Computed swap trials on an 84-residue minibinder against a beta-ketoacyl synthase N-terminal domain

The target was the beta-ketoacyl synthase N-terminal domain-containing protein from Pasteurellaceae; the sequence shown may be one domain of it.

Target sequence: MEVIAEFQVTEQLDDKTLRQRLKELGVDARRLSRFTQLALLGALNLREFVNGESAVYLGSNFNSPSKFYKMFNNLLQEHLPSPLDFMANINNAAVFQIAQSLDLQGAGIFLALEKHEMAKLFDLAELDLAPNQTALIGWVFEHPQQHQQDESCWWVVRGL

Starting binder sequence: GLKEKLTNIFEVAQKDPEVRRKQNEAFQELGEAYGAGELNKEKAVEMLRSLQNDVKELVAAGNYSEAKEEYIQALEDFIKELEQ

Structure prediction before any mutation:
């Protein structure tokens, strides 16, 4: 398995600017969590290296503080969950959105792991990928504090 | 408030990988229950108390860190905010 491309989001963007950047990339992010938006911003920059057979592997040590704040706030207000809340809370939400935005039909996997454990995702991709099949592998971290450093780091790999 | 206390438990978890792992497991279960329409405040408190007890058990077994003690207290403060 070889790494053929990589990309990191280096800007720290507020919610409004992040949604505008995704709109410019062709994604309506109005109903997506910040974690998913960070994932998309990174992954979409690598679109030229993937195709309809590509897979997506995503790791993070935790996904979305903003999502869980919304969830707990709704519980205090005794609001019923909506279809949008359900979509935002499934473990593969970011992977699903990347696959849809890039029209990918390969495997989509999210794993909760530490950044230093990302080798496990690369190992999984090496076992799963067919010869010449490409995949996105990403690390995404949404910082609990709004103005602290988020991470969205992506690689494209190819099976041998 | 609620947001401040939730932010605090996330920040404390960044200090200790075992706390992060326990939190990720519990919050995954919370999110699944919420998305399925099976979560209310009382159930959420119960699941957060279970998480708190899991971290207490790590400390009791000798797997101590300052972050684990801080997390136990931060989670208590958050749970009390939910219960009001």
């Amino acid at each position: 398995m070889e790494v053929i491309a990589e990309f990191q989001v280096t800007e720290q963007l507020d919610d409004k600017t992040l949604r505008q950047r995704l709109k410019e990339l062709g994604v309506d992010a109005r109903r997506l969590s910040r974690f998913t938006q960070l994932a998309l911003l990174g992954a979409l920059n690598l679109r030229e290296f993937v195709n309809g057979e590509s897979a997506v592997y995503l790791g993070s040590n935790f996904n979305s503080p903003s999502k869980f704040y919304k969830m707990f706030n709704n519980l205090l207000q005794e609001h019923l969950p909506s279809p949008l809340d359900f979509m935002a809370n499934i473990n593969n939400a970011a992977v699903f959105q990347i696959a849809q935005s890039l029209d990918l039909q390969g495997a989509g996997i999210f794993l909760a792991l530490e950044k230093h454990e990302m080798a496990k995702l690369f190992d999984l991709a090496e076992l799963d990928l067919a010869p010449n099949q490409t995949a996105l592998i990403g690390w995404v971290f949404e910082h609990p504090q709004q103005h602290q450093q988020d991470e969205s780091c992506w690689w494209v790999v190819r099976g041998l | 408030g609620l947001k401040e206390k939730l932010t605090n438990i996330f920040e404390v978890a960044q200090k200790d990988p075992e706390v992060r792992r326990k939190q990720n497991e519990a919050f995954q279960e919370l999110g699944e229950a919420y998305g399925a329409g099976e979560l209310n405040k009382e159930k959420a408190v119960e699941m957060l108390r279970s998480l708190q007890n899991d971290v207490k058990e790590l400390v009791a077994a000798g797997n101590y860190s300052e972050a684990k003690e801080e997390y136990i207290q931060a989670l208590e403060d958050f749970i009390k905010e939910l219960e009001q």

Nothing described here was made or assayed in a laboratory; every structure, contact and effect on binding is a computer prediction.

1. The first swap was L6F, on helix 1 of the binder. L6 lay against the target's F68, Y69 and F72, a greasy, largely aromatic patch. In the L6F variant, the interaction with the target was predicted to be preserved, at about the same strength, and the starting design remained the incumbent. F6 kept all three contacts and added P65, while the binder's L2 lost F72 and its E11 lost P144. The gain of a larger side chain was probably offset by these small losses nearby.

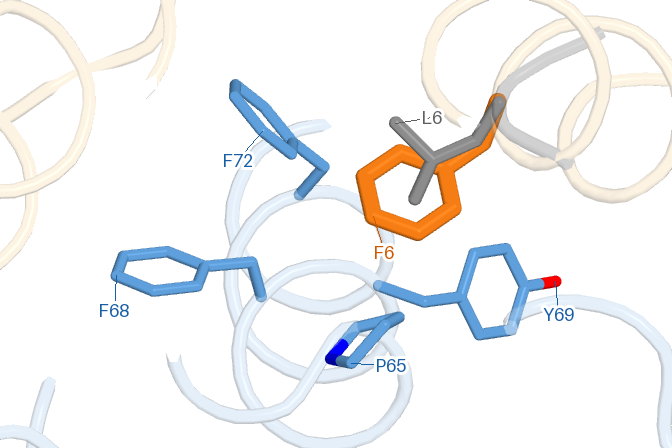
Close-up of L6F, with the old side chain in gray, the new one in orange and the target's P65, F68, Y69 and F72 in blue. In every panel, a dashed line is a polar contact in that particular model; the text counts only contacts that most of the models share.

2. Trial 2 was P17E, on helix 2. P17 made only slight contact with the target's E114. What P17E does to binding is, by prediction, strengthen it, so E17 was carried forward in the new incumbent. E17 rested against E114 and sat close to both E114 and E117, which carry the same negative charge. The binder's R21 gained a salt bridge with E117, while E11 lost its contact with Q145. Crowding like charges would normally be a cost, so the contacts do not clearly explain the gain.

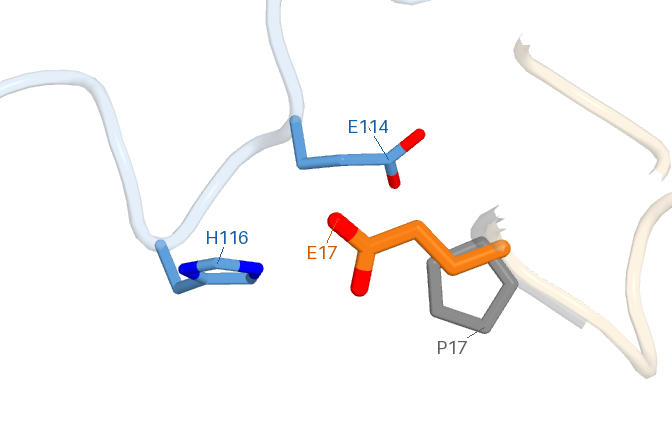
Close-up of P17E beside the target's E114 and H116.

3. Trial 3 combined four swaps: E11P on helix 1, Y34E and G35N on helix 2, and L39Q in a loop. E11 had touched the target's P144; Y34 had lain against M71, L75 and D85 with a hydrogen bond to N74; G35 had only grazed F86; L39 had covered M71 and L75. Predicted binding for the E11P, Y34E, G35N and L39Q variant: likely far worse than that of the incumbent, which was kept. E34 bonded to the backbone of S82 and N35 to the backbone of M87, but the bond to N74 was gone, Q39 kept only L75, and the binder's T7 and F10 also lost contacts. Replacing aromatic and greasy surface with polar groups probably contributed, though the four effects cannot be separated.

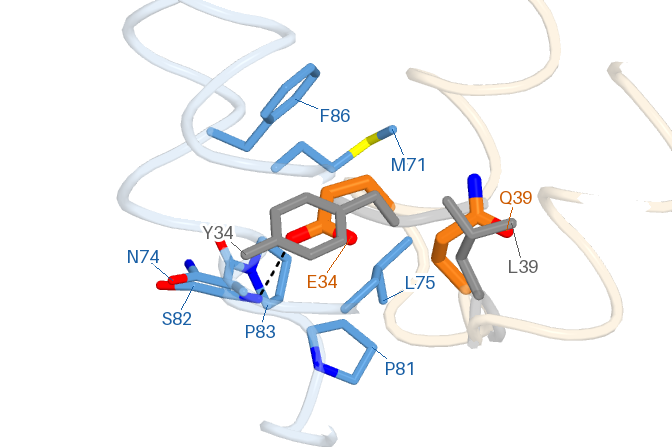
Close-up of Y34E and L39Q near the target's M71, N74, L75, P81, S82, P83 and F86.

4. Trial 4 also combined four swaps: K3R, L6A and F10E on helix 1, and F78Y on helix 4. In the incumbent, K3 touched the target's Y69; L6 covered F68, Y69 and F72; F10 sat among N63, P65, F68 and P144; and F78 touched F72. In the K3R, L6A, F10E and F78Y variant, the interaction with the target was predicted to be greatly weakened, and the incumbent stood. The model could not place the new side chains reliably, so no replacement contacts can be described. Shrinking one greasy residue and charging another probably hurt, but the blame cannot be divided among the swaps.

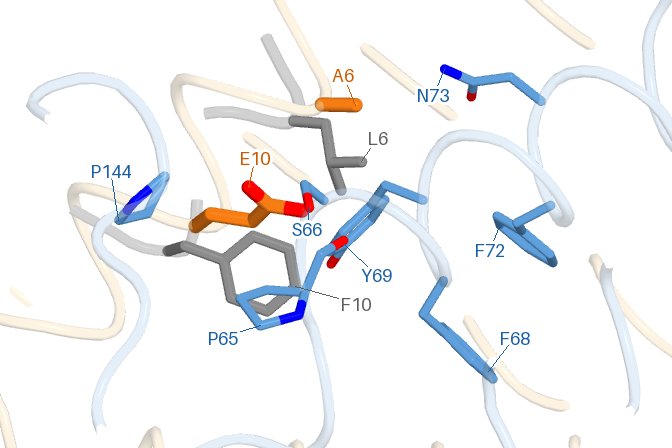
Close-up of F10E and L6A near the target's P65, S66, F68, Y69, F72, N73 and P144.

5. Trial 5 was F10W, a single aromatic-for-aromatic swap on helix 1. F10 lay against the target's N63, P65, F68 and P144. What F10W does to binding is, by prediction, weaken it, and F10 was retained. W10 still reached P65, F68 and P144, and exchanged N63 for F62, while the binder's E11 lost P144. Since the contacts were mostly kept, the likely problem was bulk: tryptophan is larger than phenylalanine and may have fitted this site less well.

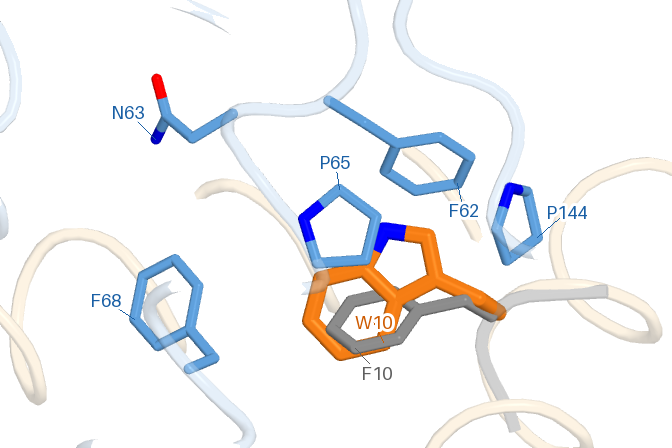
Close-up of F10W among the target's F62, N63, P65, F68 and P144.

6. Trial 6 was F10D, at the same helix 1 position. The incumbent's F10 again touched N63, P65, F68 and P144 of the target. Predicted binding for F10D: likely far worse than that of the incumbent, which was unchanged. D10 kept P144 and touched S64, but lost P65 and F68. Elsewhere, the binder's L2, L6 and Q23 picked up new contacts, while L6 lost F68 and T7 lost P144. A small, charged side chain was probably a poor substitute for an aromatic ring on a greasy surface.

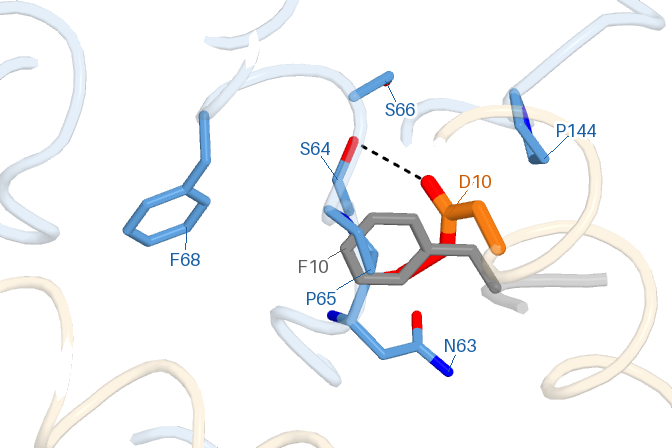
Close-up of F10D near the target's N63, S64, P65, S66, F68 and P144.

7. Trial 7 was R20K, on helix 2. R20 formed a salt bridge with the target's E114. In the R20K variant, the interaction with the target was predicted to be severely weakened, and R20 stayed. K20 still paired with E114, but the binder's R21 lost its salt bridge with E117 and E11 lost P144. Positive charge alone was evidently not sufficient in the model; arginine's larger, flatter charged group probably suited the site better than lysine's.

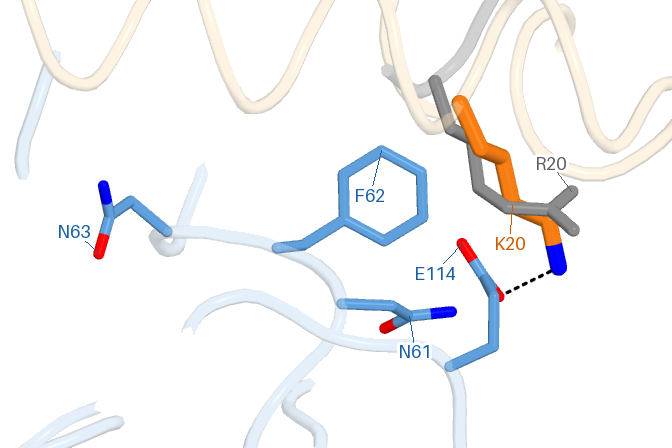
Close-up of R20K near the target's N61, F62, N63 and E114.

8. Trial 8 was F27M, on helix 2. F27 lay against the target's F68 and F72. What F27M does to binding is, by prediction, leave it about as it was, and the incumbent kept F27. M27 touched the same two phenylalanines. Methionine is also greasy and of similar reach, which probably explains why the exchange made little difference.

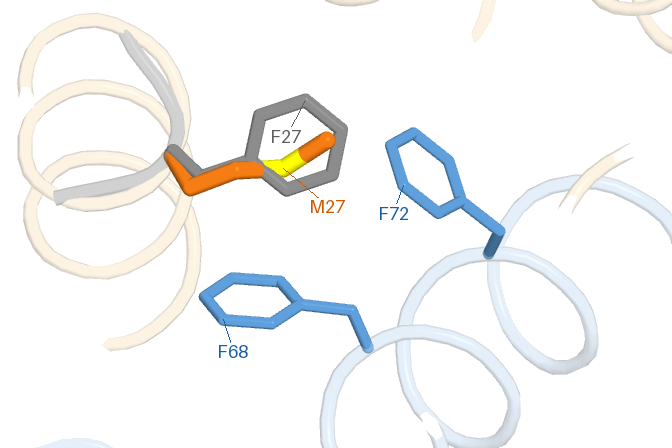
Close-up of F27M against the target's F68 and F72.

9. Trial 9 was G35D, on helix 2. G35, having no side chain, made only slight contact with the target's F86. Predicted binding for G35D: likely better than that of the incumbent, so D35 joined E17 in the design carried forward. D35 touched F86, M87 and A88, and its side chain formed hydrogen bonds to the backbone of M87 and A88. The binder's E11 also gained a hydrogen bond to Q145. The likely reason was that a short polar side chain supplied hydrogen bonds that glycine could not.

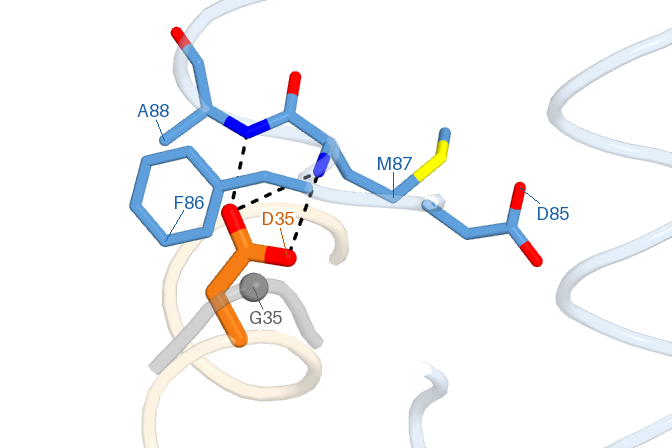
Close-up of G35D near the target's D85, F86, M87 and A88.

10. Trial 10 was K41R, on helix 3. K41 rested against the target's L76. In the K41R variant, the interaction with the target was predicted to be preserved, at about equal strength, and K41 was kept. R41 made the same single contact. Both residues are long and positively charged, and with no charged partner recorded on the target, there was probably little for the exchange to alter.

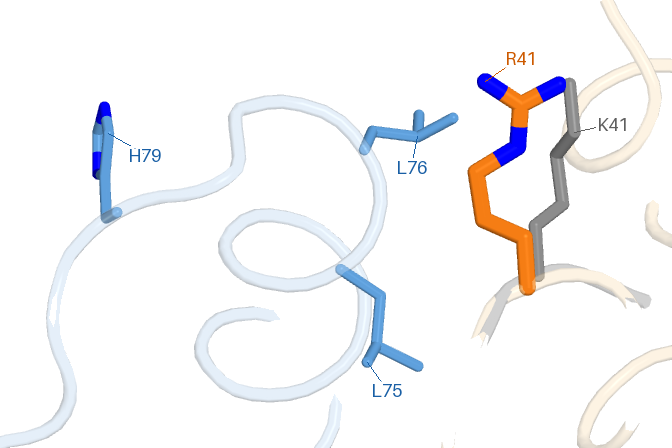
Close-up of K41R near the target's L75, L76 and H79.

11. Trial 11 changed four positions on helix 1: L2A, T7V, E11S and Q14M. L2 had touched the target's F72 and L76; T7 had touched P144 and Q145; E11 had touched both of those and hydrogen-bonded to Q145; Q14 had lain against F141. What L2A, T7V, E11S and Q14M together do to binding is, by prediction, strengthen it, and all four were carried forward alongside E17 and D35. A2 nearly lost contact, V7 moved to Y69, S11 kept the bond to Q145, and M14 covered F141, H143 and P144. The binder's F10 gained Y69, while F27 lost F72. M14's wider greasy contact may have helped, but no variant isolated any of the four.

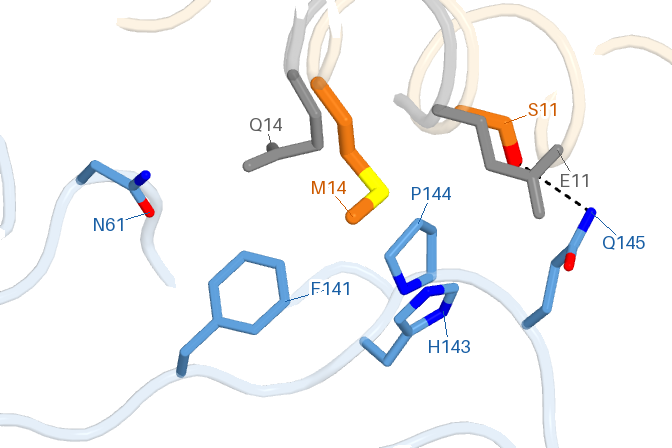
Close-up of Q14M and E11S near the target's N61, F141, H143, P144 and Q145.

12. Trial 12 was N24Q, on helix 2. N24's side chain formed a hydrogen bond to the backbone of the target's N61. Predicted binding for N24Q: likely about equal to that of the incumbent, which kept N24. Q24 lost that bond and only brushed N61, F62, N63, N91 and A112. The bond was therefore probably worth little on its own, or its loss was balanced by the many light contacts of the longer side chain.

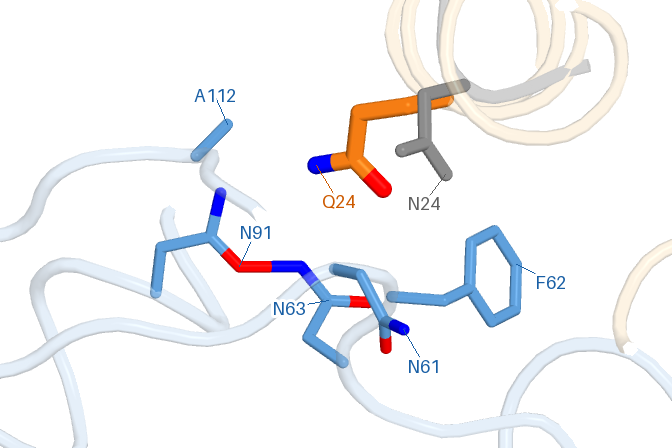
Close-up of N24Q near the target's N61, F62, N63, N91 and A112.

13. Trial 13 was F10A, returning to helix 1. By now F10 touched the target's F62, P65, F68, Y69 and P144. In the F10A variant, the interaction with the target was predicted to be greatly weakened, and F10 was retained. A10 reached only F62 and P144, although the binder's V7 and S11 both gained contact with Q145. Alanine is greasy but small, so the likely cause was the loss of the ring's broad contact surface.

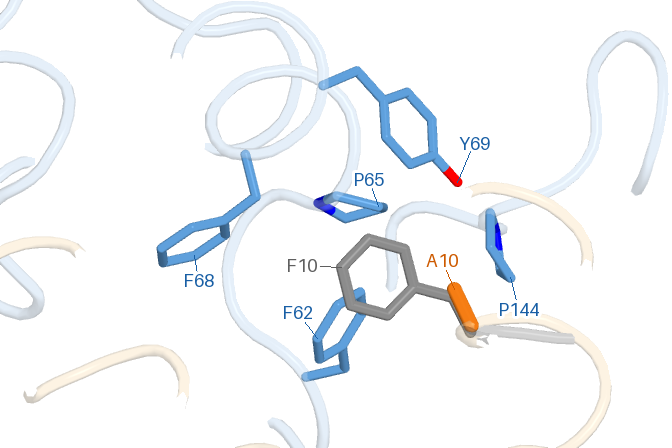
Close-up of F10A among the target's F62, P65, F68, Y69 and P144.

14. Trial 14 was R21K, on helix 2. R21 formed a salt bridge with the target's E117. What R21K does to binding is, by prediction, leave it about as it was, and the incumbent kept R21. K21 held no steady contact with the target. The lost salt bridge probably contributed little, as can happen when a charged pair is exposed to water.

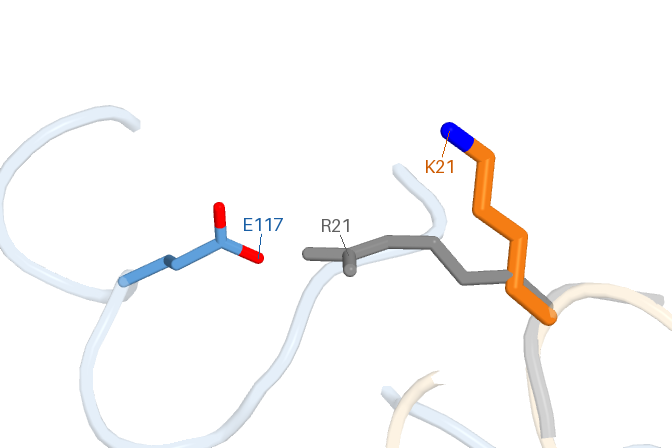
Close-up of R21K near the target's E117.

15. Trial 15 was E17N, on helix 2. E17 rested against the target's E114, lay near the like charges of E114 and E117, and hydrogen-bonded to H116. Predicted binding for E17N: likely worse than that of the incumbent, so E17 remained. N17 still touched E114 but lost the bond to H116. The binder's V7 gained Q145 and R20 gained N61, while S11 lost its bond to Q145. Removing the like charge did not help; the lost bond to H116 is a probable reason.

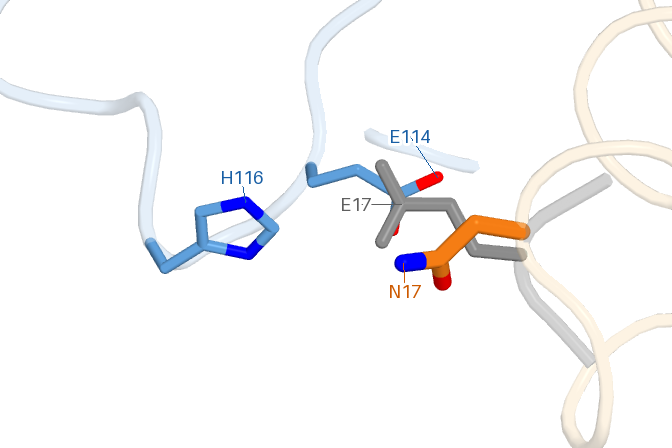
Close-up of E17N near the target's E114 and H116.

16. Trial 16 combined V7I and S11D on helix 1, E17D on helix 2 and A44G on helix 3. V7 touched the target's Y69, S11 bonded to Q145, E17 touched E114 and bonded to H116, and A44 only grazed F72 and L75. In the V7I, S11D, E17D and A44G variant, the interaction with the target was predicted to be weakened, and none of the four was adopted. I7 and D11 each added contact with Q145, but D17 lost the bond to H116 and G44 lost touch with the target. Aspartate's shorter reach may have mattered, though the swaps were not tested separately.

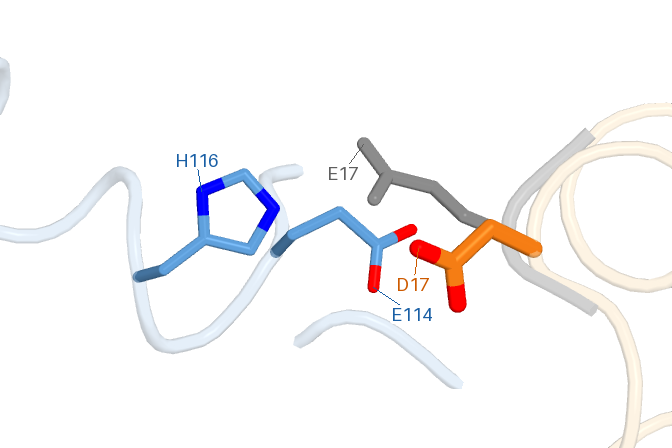
Close-up of E17D near the target's E114 and H116.

17. Trial 17 was Y34I, on helix 2. Y34 lay against the target's M71, P81 and M87 and hydrogen-bonded to N74. What Y34I does to binding is, by prediction, weaken it greatly, and Y34 was kept. I34 still touched M71 and P81 and added P83 and F86, but it could not replace the bond to N74. The neighboring D35 also lost its bonds to the backbone of M87 and A88. Greasy contact without tyrosine's polar group was probably not enough.

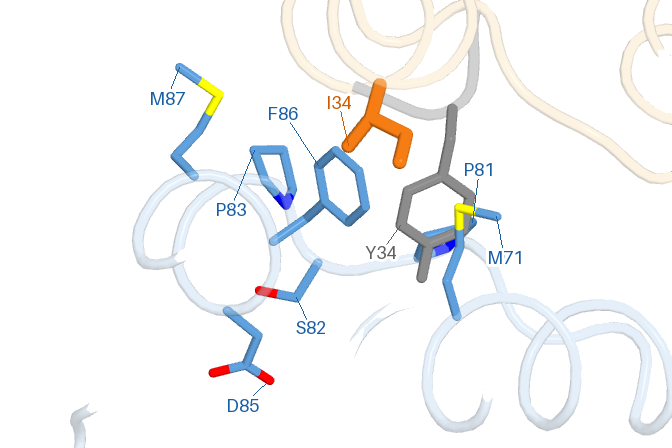
Close-up of Y34I near the target's M71, P81, S82, P83, D85, F86 and M87.

18. Trial 18 was R20L, on helix 2. R20 formed its salt bridge with the target's E114. Predicted binding for R20L: likely far worse than that of the incumbent, which was again unchanged. L20 touched N61 and F62 instead, while the binder's S11 lost its bond to Q145 and M14 lost H143. An uncharged side chain cannot pair with E114, and that loss probably outweighed the new contacts.

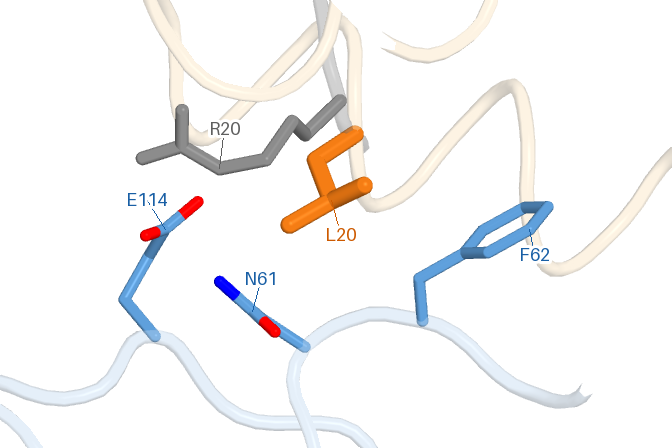
Close-up of R20L near the target's N61, F62 and E114.

The overall best was the incumbent set in trial 11, carrying L2A, T7V, E11S, Q14M, P17E and G35D. It was predicted to bind far better than the starting design.

Best binder sequence: GAKEKLVNIFSVAMKDEEVRRKQNEAFQELGEAYDAGELNKEKAVEMLRSLQNDVKELVAAGNYSEAKEEYIQALEDFIKELEQ

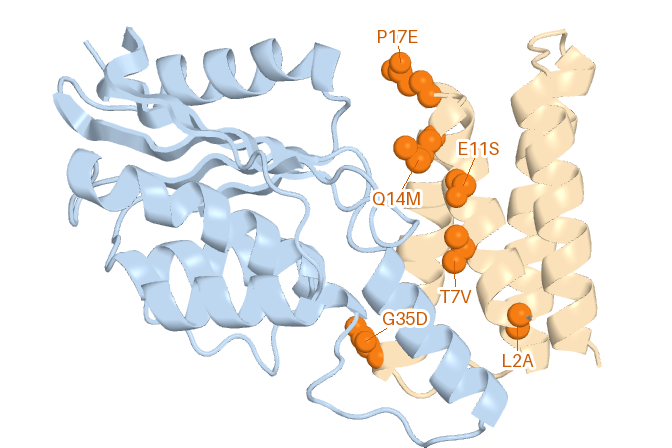
The whole final complex, with the target in pale blue, the binder in pale orange and the side chains that differ from the start as orange spheres.

What this target wants from a binder

The predictions favor an aromatic residue at binder position 10, set among the target's F62, P65, F68, Y69 and P144. Phenylalanine was best there: tryptophan was worse, and alanine and aspartate far worse. Position 34 favors tyrosine, which combines contact with M71, P81 and M87 and a hydrogen bond to N74; isoleucine lost that bond and fared far worse. Position 20 favors arginine facing E114, since neither lysine nor leucine was an adequate substitute.

Two further positions favor acidic residues. Aspartate at 35 improved on glycine, with bonds to the backbone of M87 and A88. Glutamate at 17 improved on proline and outdid asparagine, perhaps through H116, despite the acids nearby. On helix 1, A2, V7, S11 and M14 are favored as a set, and their separate worth is unknown.

Other positions looked tolerant of similar residues: phenylalanine at 6, methionine at 27, arginine at 41, glutamine at 24 and lysine at 21 each changed little when tried alone.

The predictions advise against placing charge or a very small side chain at position 10, giving up the polar group at 34, or trading away the arginine at 20. Polar replacements at 34 and 39, and alanine at 6, appeared only in combinations that fared far worse, so caution there is reasonable but unproven. Keeping a contact was no guarantee, as R20K showed, and losing one was not always costly, as N24Q and R21K showed.